Side-chain swaps in a minibinder against a tail assembly chaperone

The target is a tail assembly chaperone, or possibly one domain of it. Its site is a largely helical surface where hydrophobic side chains lie among charged ones.

Target sequence: MATSVYTVEEIVLQDGNEVTLKPLNIKNLRKFMKKFKELDGLKDDDQVVDFLIEVGQLCLSSLYKEYEDTEKFEDAVDMPTVHKIIEICGGVKLNDPELMAAAAAAMEQAGTS

The starting binder, a 63-residue minibinder: SEKEFYKKFLKRLTRRFKKLSRRVKETKLFFLKNFMVRLIEELGDPELIRFYREAVEEMERNL

The two are predicted to dock like this:
Amino acid sequence: MATSVYTVEEIVLQDGNEVTLKPLNIKNLRKFMKKFKELDGLKDDDQVVDFLIEVGQLCLSSLYKEYEDTEKFEDAVDMPTVHKIIEICGGVKLNDPELMAAAAAAMEQAGTS
Amino acid sequence: SEKEFYKKFLKRLTRRFKKLSRRVKETKLFFLKNFMVRLIEELGDPELIRFYREAVEEMERNL
Repeated sequence: MATSVYTVEEIVLQDGNEVTLKPLNIKNLRKFMKKFKELDGLKDDDQVVDFLIEVGQLCLSSLYKEYEDTEKFEDAVDMPTVHKIIEICGGVKLNDPELMAAAAAAMEQAGTS
Repeated sequence: SEKEFYKKFLKRLTRRFKKLSRRVKETKLFFLKNFMVRLIEELGDPELIRFYREAVEEMERNL
């Protein structure tokens, strides 16, 4: 059994739907080019939460088009779920301890502010 | 070119990094390591990959 470079994970969202998360392909990753410009402009902790939610929605809706509806997406997720979506859809570096620590810290800040 | 876009973006981000709050710094690093790295690795340019890695390491030193 070869070690997979990408992780596939099934989760059940708060709306009851089961979704399969997997790393985005290059076509969908290119959608994040505009998000890099928004990332460059982030200066405020309040902006971070909204940015994470937007990225989570972009990830999930790239796999499941029904979540392009923001109200449906926000009814289906909490912040830990948003983090999980982003982590799996990003895919690379899941076993990087420094990256995992940074992701966990960003997640704790978004959940406690 | 795409290579020059990434190099300019990384230089600008590294330059502005020190004055940001820790939470913003961590968020920016999170996205570089989860999304931008994949796009950069897809290009397959060793110079760009090294430039990316050095930029991330410098930002981590200022975290």

All structures here, and all verdicts on whether binding rises, falls or holds, come from computation rather than measurement. Every swap is in the binder. Each mutant is compared with the parent sequence, the best design so far, and replaces it only by improving on it.

With Glu26→Ala and Leu39→Gln, the modelled interaction stays about as strong. Position 26 only grazes the target either way. Binder Leu39 lies against target Leu29, Arg30 and Phe36, whereas the polar glutamine meets Met33. The binder shifts, trading contacts near its N-terminus for others that include target Leu39 and Asp40, so losses and gains may cancel. Neither swap is kept.

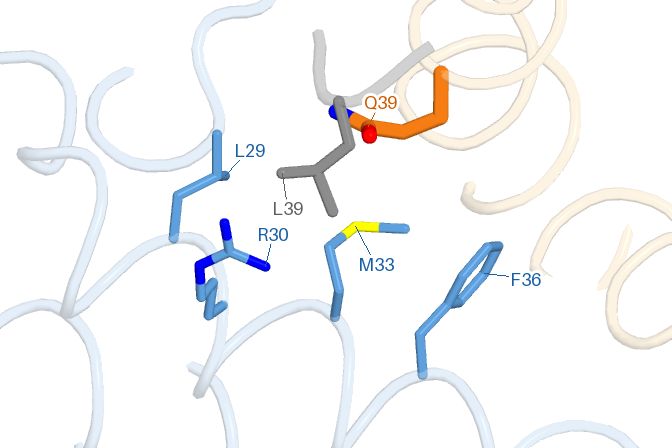
Leu39→Gln near target Leu29, Arg30, Met33 and Phe36, with the old side chain gray, the new one orange and target residues blue. The close-ups each come from a single predicted structure, whose polar contacts are dashed; a bond that most other predictions lack is treated as absent in the text.

Phe31→Ala with Asn34→Glu is predicted to diminish binding. The mutant has no reliable placement, so only the old contacts offer clues. Binder Phe31 nestles against target Leu39, Phe51, Leu52 and Val55, a greasy patch that alanine could hardly fill. Asn34 only brushes target Gly90 and Val92, but glutamate would bring negative charge near target Glu87. Either swap could be responsible.

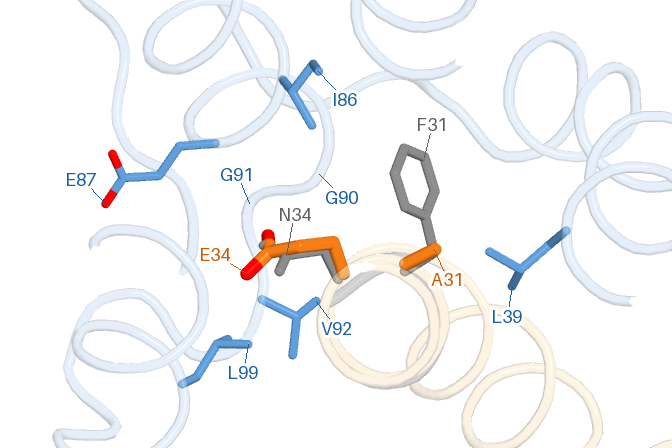
Phe31→Ala and Asn34→Glu, laid onto the parent's pose, with target Leu39, Ile86, Glu87 and Gly90.

The next mutant carries Thr27→Leu and Met36→Leu, and the modelled interface deteriorates. In the parent, Thr27 rests on target Val48 and Phe51, and Met36 on target Phe36. Leucine is bulkier than threonine and less flexible than methionine, so it may fit poorly, but the mutant's position is too uncertain to tell.

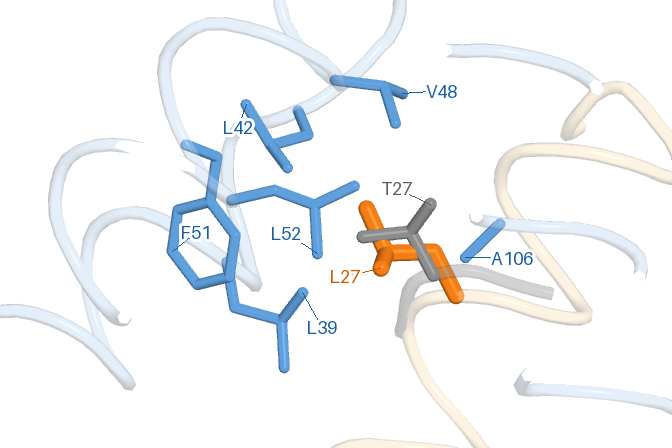
Thr27→Leu with target Leu39, Val48, Phe51 and Leu52.

Tyr6→Arg alone makes the modelled interaction weaker. The tyrosine ring, in the binder's first helix, lies on target Met33. A charged side chain is probably a poor partner for that nonpolar surface, although the mutant yields no dependable arrangement to inspect.

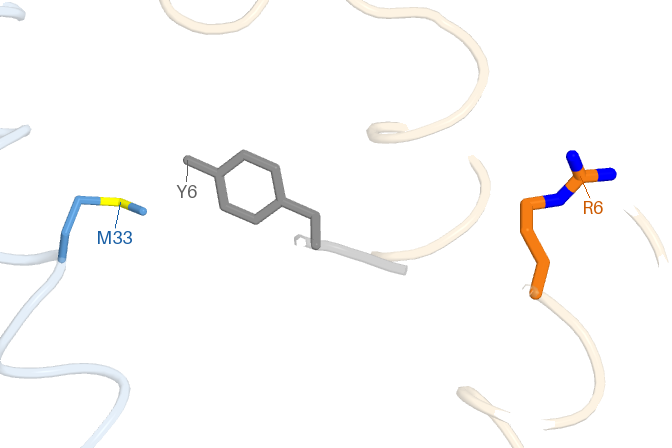
Tyr6→Arg, laid onto the parent's pose, beside target Met33.

When Arg23→His and Val24→Tyr are combined, predicted binding falls sharply. At the start of the binder's second helix, Arg23 touches target Asp45, Val48 and Gln109 and hydrogen-bonds to Ser113, while Val24 sits against target Leu42 and Asp44. Histidine has less reach and tyrosine needs more room. Both explanations are tentative, since the mutant cannot be placed with confidence.

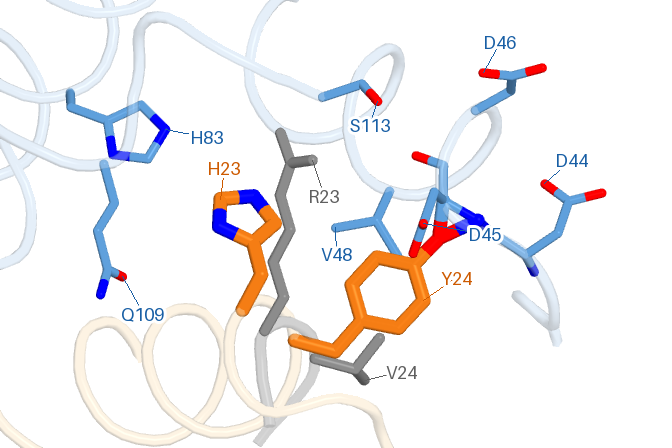
Val24→Tyr and Arg23→His with target Asp44, Asp45, Val48, Gln109 and Ser113.

Asn34→Lys is predicted to boost binding. Where asparagine scarcely reaches the target, lysine lies along target Glu87 and Gly90 and hydrogen-bonds to the backbone of Glu87 and Gly91. Its length and positive charge seem suited to this helix end, with its backbone oxygens and acidic side chain. This mutant becomes the parent sequence.

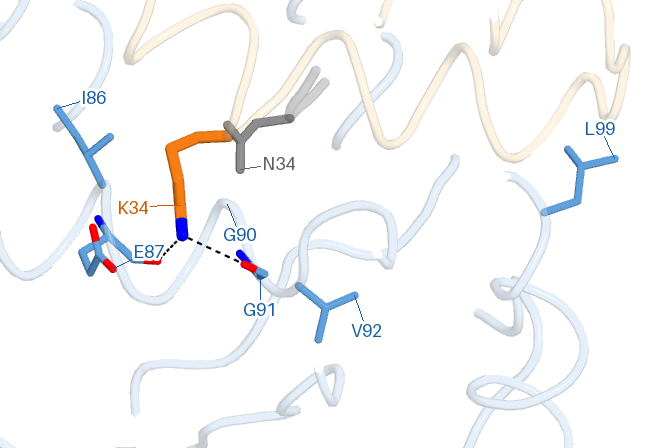
Asn34→Lys with target Ile86, Glu87, Gly90 and Gly91.

With Glu2→Met and Leu13→Ile, the modelled interface improves. Binder position 2 gives up a salt bridge to target Arg30 and settles against Ala104 and Glu108. Ile13 meets target Leu39 and Asp40, where leucine had no steady contact. The pose also shifts, taking binder Phe5 and Tyr6 off target Met33 and toward the helix bearing Ala104 and Met107. The gain may reflect this reseating, and both swaps are carried forward.

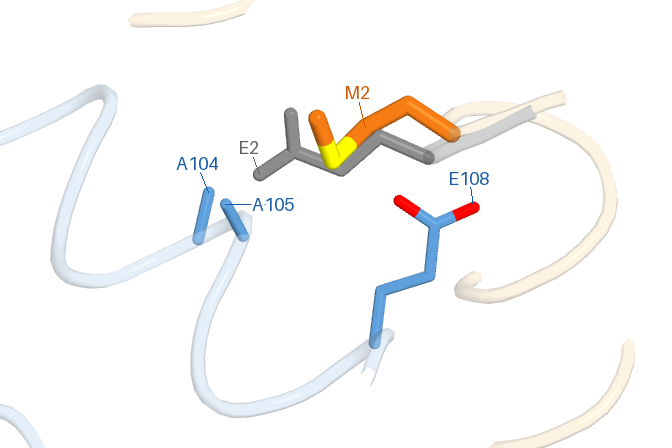
Glu2→Met, with the old binder laid onto the new pose, beside target Ala104, Ala105 and Glu108.

Pairing Phe9→Met with Ile13→Met makes the modelled interaction much weaker. Binder Phe9 spans target Phe36, Lys37, Asp40 and Met107, but methionine keeps only Phe36 and Met107. Met13 holds target Leu39 and lets go of Asp40. Flexible chains may cover this ridge less well than a flat ring and a branched side chain.

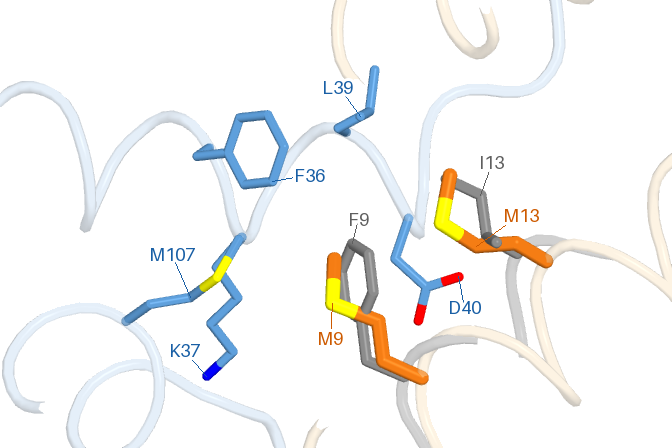
Phe9→Met and Ile13→Met with target Phe36, Lys37, Leu39, Asp40 and Met107.

Lys34→Leu together with Glu42→Pro is predicted to diminish binding. In the current parent, Lys34 forms a salt bridge with target Glu87, which leucine only skims. Position 42 touches target Met100 either way, but proline lacks a backbone NH and may disturb the binder's helix. The two costs cannot be separated here.

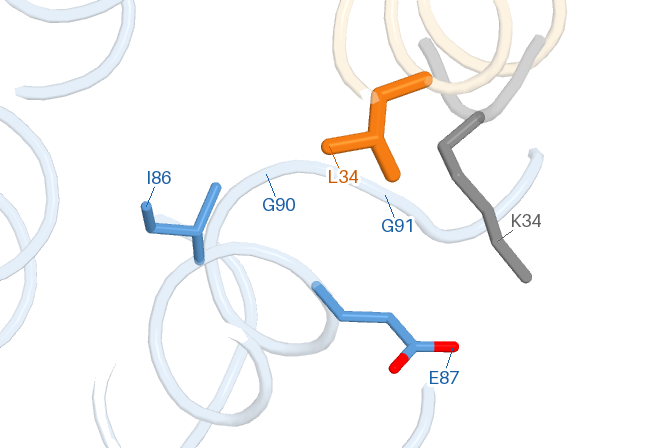
Lys34→Leu with target Ile86, Glu87, Gly90 and Gly91.

The modelled interaction gets stronger with Leu20→Gln and Arg23→Phe. In the binder's loop, Gln20 replaces a contact on target Lys43 with a hydrogen bond to the backbone of Leu42. Phe23 retains arginine's contacts with target Asp45 and Val48 and adds Val49. A ring plausibly suits these valines better than a charged group does, though either swap may supply the gain. Both join the parent sequence.

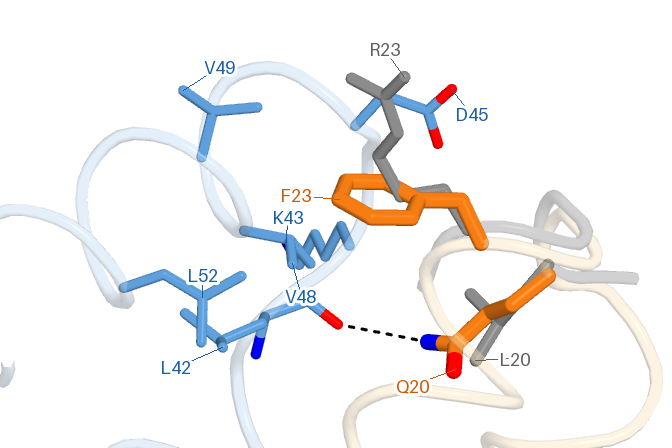
Arg23→Phe and Leu20→Gln with target Leu42, Lys43, Asp45, Val48 and Val49.

Leu39→Trp plus Leu43→Glu is predicted to boost binding. Binder Leu39 now lies on target Met33, Met100, Ala103 and Ala104. Tryptophan keeps the methionines, leaves the alanines and reaches Phe32, Phe36 and Met107, bridging two target helices. Binder position 43 goes from grazing target Ala104 to no lasting contact, a setting that suits glutamate. The indole ring is the likelier contributor, but it is not tested alone. The pair is retained.

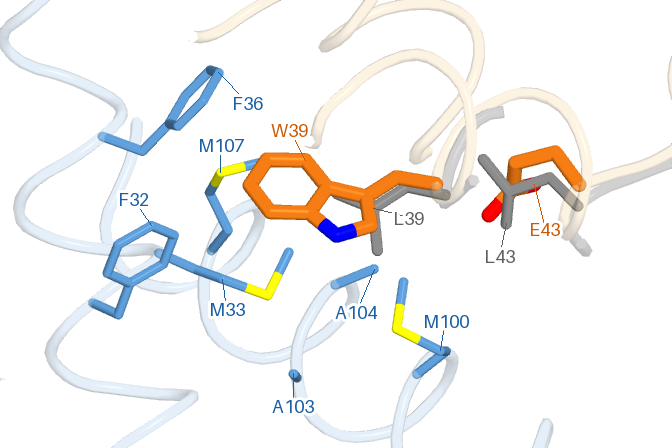
Leu39→Trp and Leu43→Glu with target Phe32, Met33, Phe36, Met100 and Met107.

Under Phe9→Tyr and Lys28→Leu, the modelled interface deteriorates badly. Tyr9 gains a hydrogen bond to the backbone of target Phe36 and touches Met107, but loses Leu39. Binder Lys28 lies along target Leu39 and Leu42 and hydrogen-bonds to the Leu42 backbone, whereas leucine keeps only Leu39. Losing that polar tether may matter, as may accommodating the new hydroxyl.

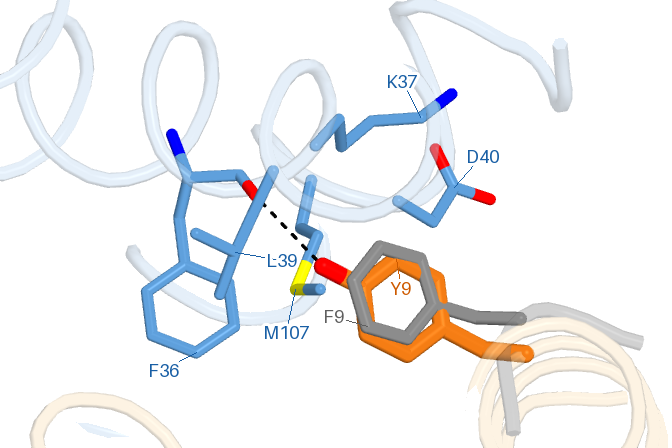
Phe9→Tyr with target Phe36, Lys37, Leu39, Asp40 and Met107.

Combining Tyr6→Phe with Lys34→Leu gives a far weaker modelled interaction. Either ring at binder position 6 rests on target Met107. Leu34 lies against target Ile86 and Glu87 but cannot form lysine's salt bridge. Leucine here has now appeared in two weaker mutants, which points to the lost charge, although each had another swap too.

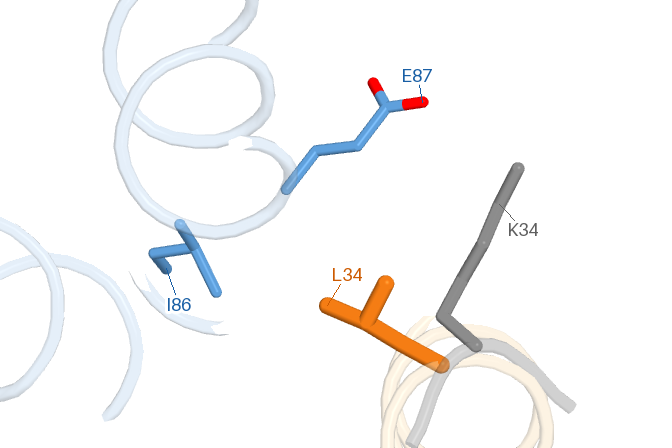
Lys34→Leu beside target Ile86 and Glu87.

Phe35→Val leaves predicted binding about unchanged. Binder Phe35 covers target Phe32, Phe36, Ile86, Glu87, Gly90 and Gly91, while valine reaches just Phe32 and Gly90. Other contacts rearrange, but they do not clearly explain why so much can be lost at so little cost. The parent keeps phenylalanine.

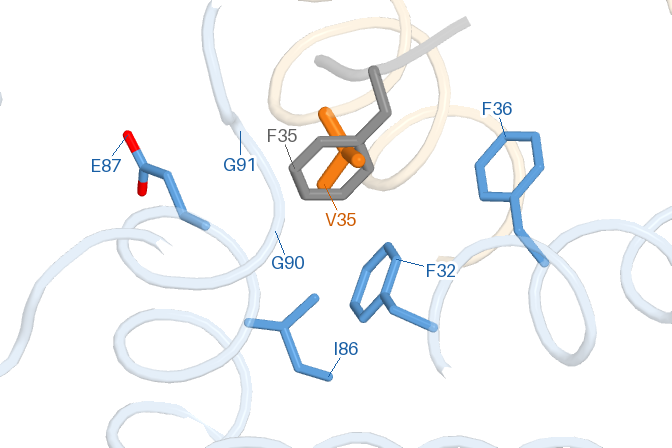
Phe35→Val with target Phe32, Phe36, Ile86 and Gly90.

With Phe23→Met and Val24→Ala, the modelled interaction gets weaker. Met23 still meets target Asp45 and Val48 but misses Val49. Ala24 touches target Lys43 in place of Asp44 and Val48. New contacts from the binder's loop apparently fail to offset the thinner cover over the target's valines.

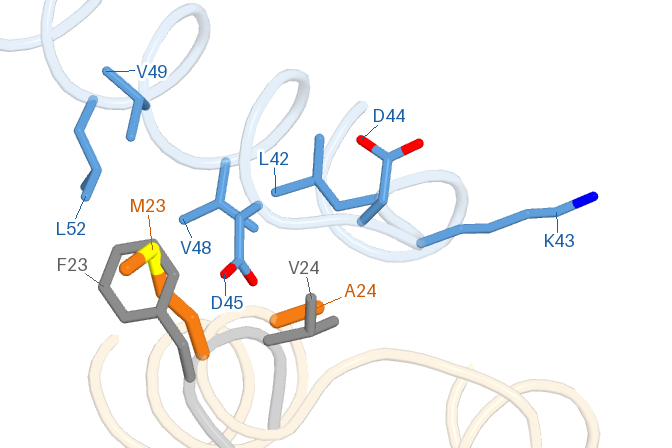
Phe23→Met and Val24→Ala with target Lys43, Asp44, Asp45, Val48 and Val49.

Ile13→Leu and Phe31→Trp are predicted to diminish binding greatly. Leu13 keeps target Asp40 but slips off Leu39. Binder Phe31 fills a pocket lined by target Phe32, Phe36, Leu39, Phe51, Leu52 and Ile86. Tryptophan leaves Phe32, Leu39 and Phe51 and reaches toward His83 and Glu87, suggesting that it is too large to sit as deeply. Both swaps cost contact with target Leu39.

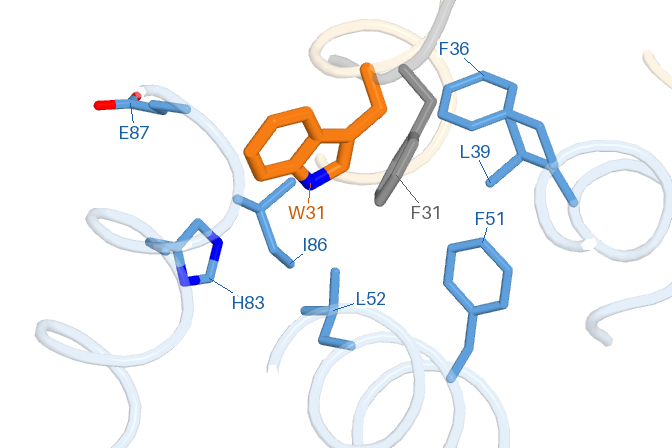
Phe31→Trp with target Phe36, Leu39, Phe51, Leu52, His83 and Glu87.

After Phe30→Trp, the modelled interface holds roughly steady. Binder Phe30 leans on target His83, and the larger ring extends to Ile86 and Glu87. This spot seems to have room for bulk without rewarding it, and the swap is not adopted.

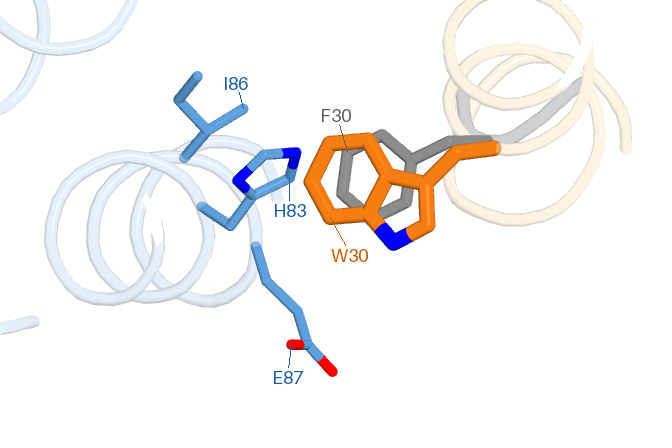
Phe30→Trp with target His83, Ile86 and Glu87.

Leu32→Phe on its own makes the modelled interaction much weaker. Binder Leu32 sits against target Phe36, while the ring meets target Leu39 instead. Binder Phe9 then loses target Leu39, and binder Lys28 no longer lies snugly against Leu42. The added bulk probably crowds these neighbours out of place.

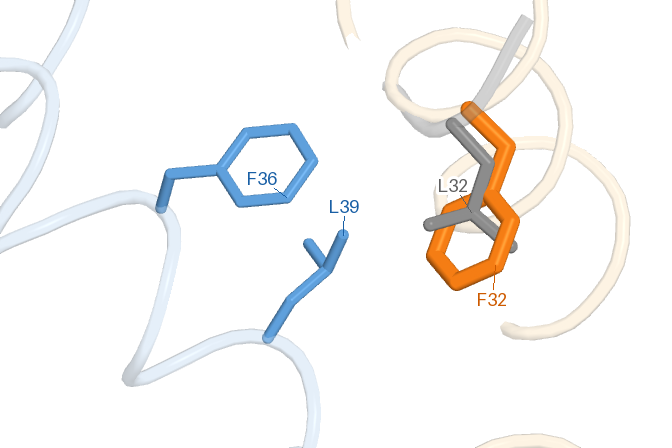
Leu32→Phe beside target Phe36 and Leu39.

With Arg12→Trp and Trp39→Phe, the modelled interface deteriorates steeply. Trp12 still touches target Asp40 but forfeits arginine's salt bridge. Phe39 keeps target Met33, Met100 and Met107 but exchanges Phe32 and Phe36 for Ala103 and Ala104, much as leucine was placed. Both the lost charge pair and the shorter reach could contribute.

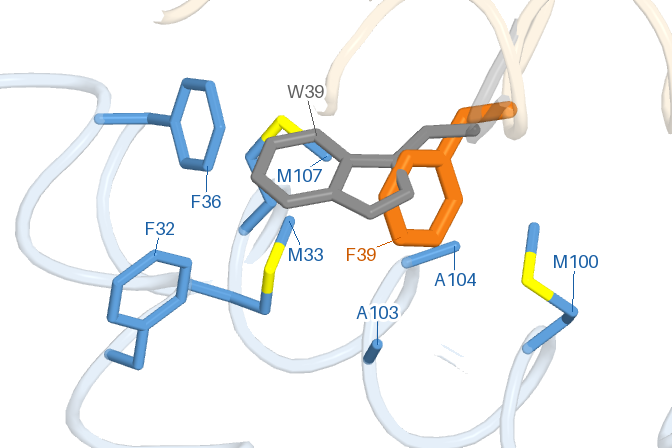
Trp39→Phe with target Phe32, Met33, Phe36, Met100, Ala103, Ala104 and Met107.

The best design carries Glu2→Met, Leu13→Ile, Leu20→Gln, Arg23→Phe, Asn34→Lys, Leu39→Trp and Leu43→Glu. It is predicted to bind far better than the starting binder, with a confidently modelled interface.

Its sequence: SMKEFYKKFLKRITRRFKKQSRFVKETKLFFLKKFMVRWIEEEGDPELIRFYREAVEEMERNL

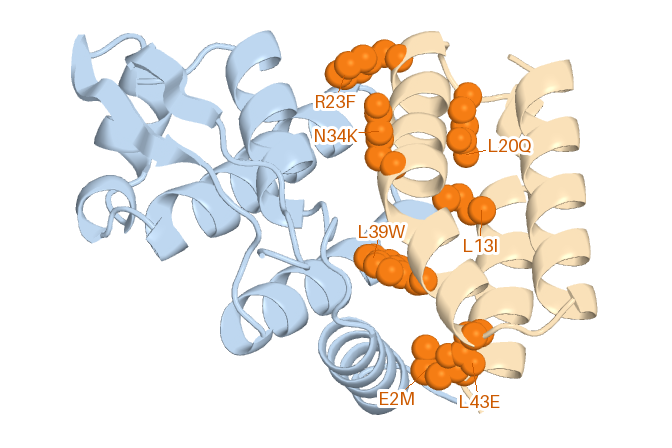
The whole final complex, with the target pale blue, the binder pale orange and side chains that differ from the start as orange spheres.

The predictions favor closely fitted hydrophobic side chains around target Phe32, Phe36 and Leu39. On the binder's second helix, that means phenylalanine at 31, leucine at 32 and tryptophan at 39, with phenylalanine at 23 and valine at 24 covering the patch around target Val48. On the first helix, they favor phenylalanine at 9 and isoleucine at 13 against target Leu39 and Asp40, with Met2 and Tyr6 facing the helix that bears Met107.

At the edges, they favor long, positively charged binder residues: Lys34 for target Glu87, Arg12 for Asp40 and Lys28 for the Leu42 backbone. Most of these preferences come from paired swaps, so the evidence is firmest for Lys34 and Leu32, which were tested singly.

The predictions argue against extra bulk at binder positions 31 and 32, alanine at 31, arginine at 6, and hydrophobic replacements for the charged edge residues. Position 30 tolerates tryptophan and position 35 tolerates valine, so broader contact alone does not mean stronger predicted binding.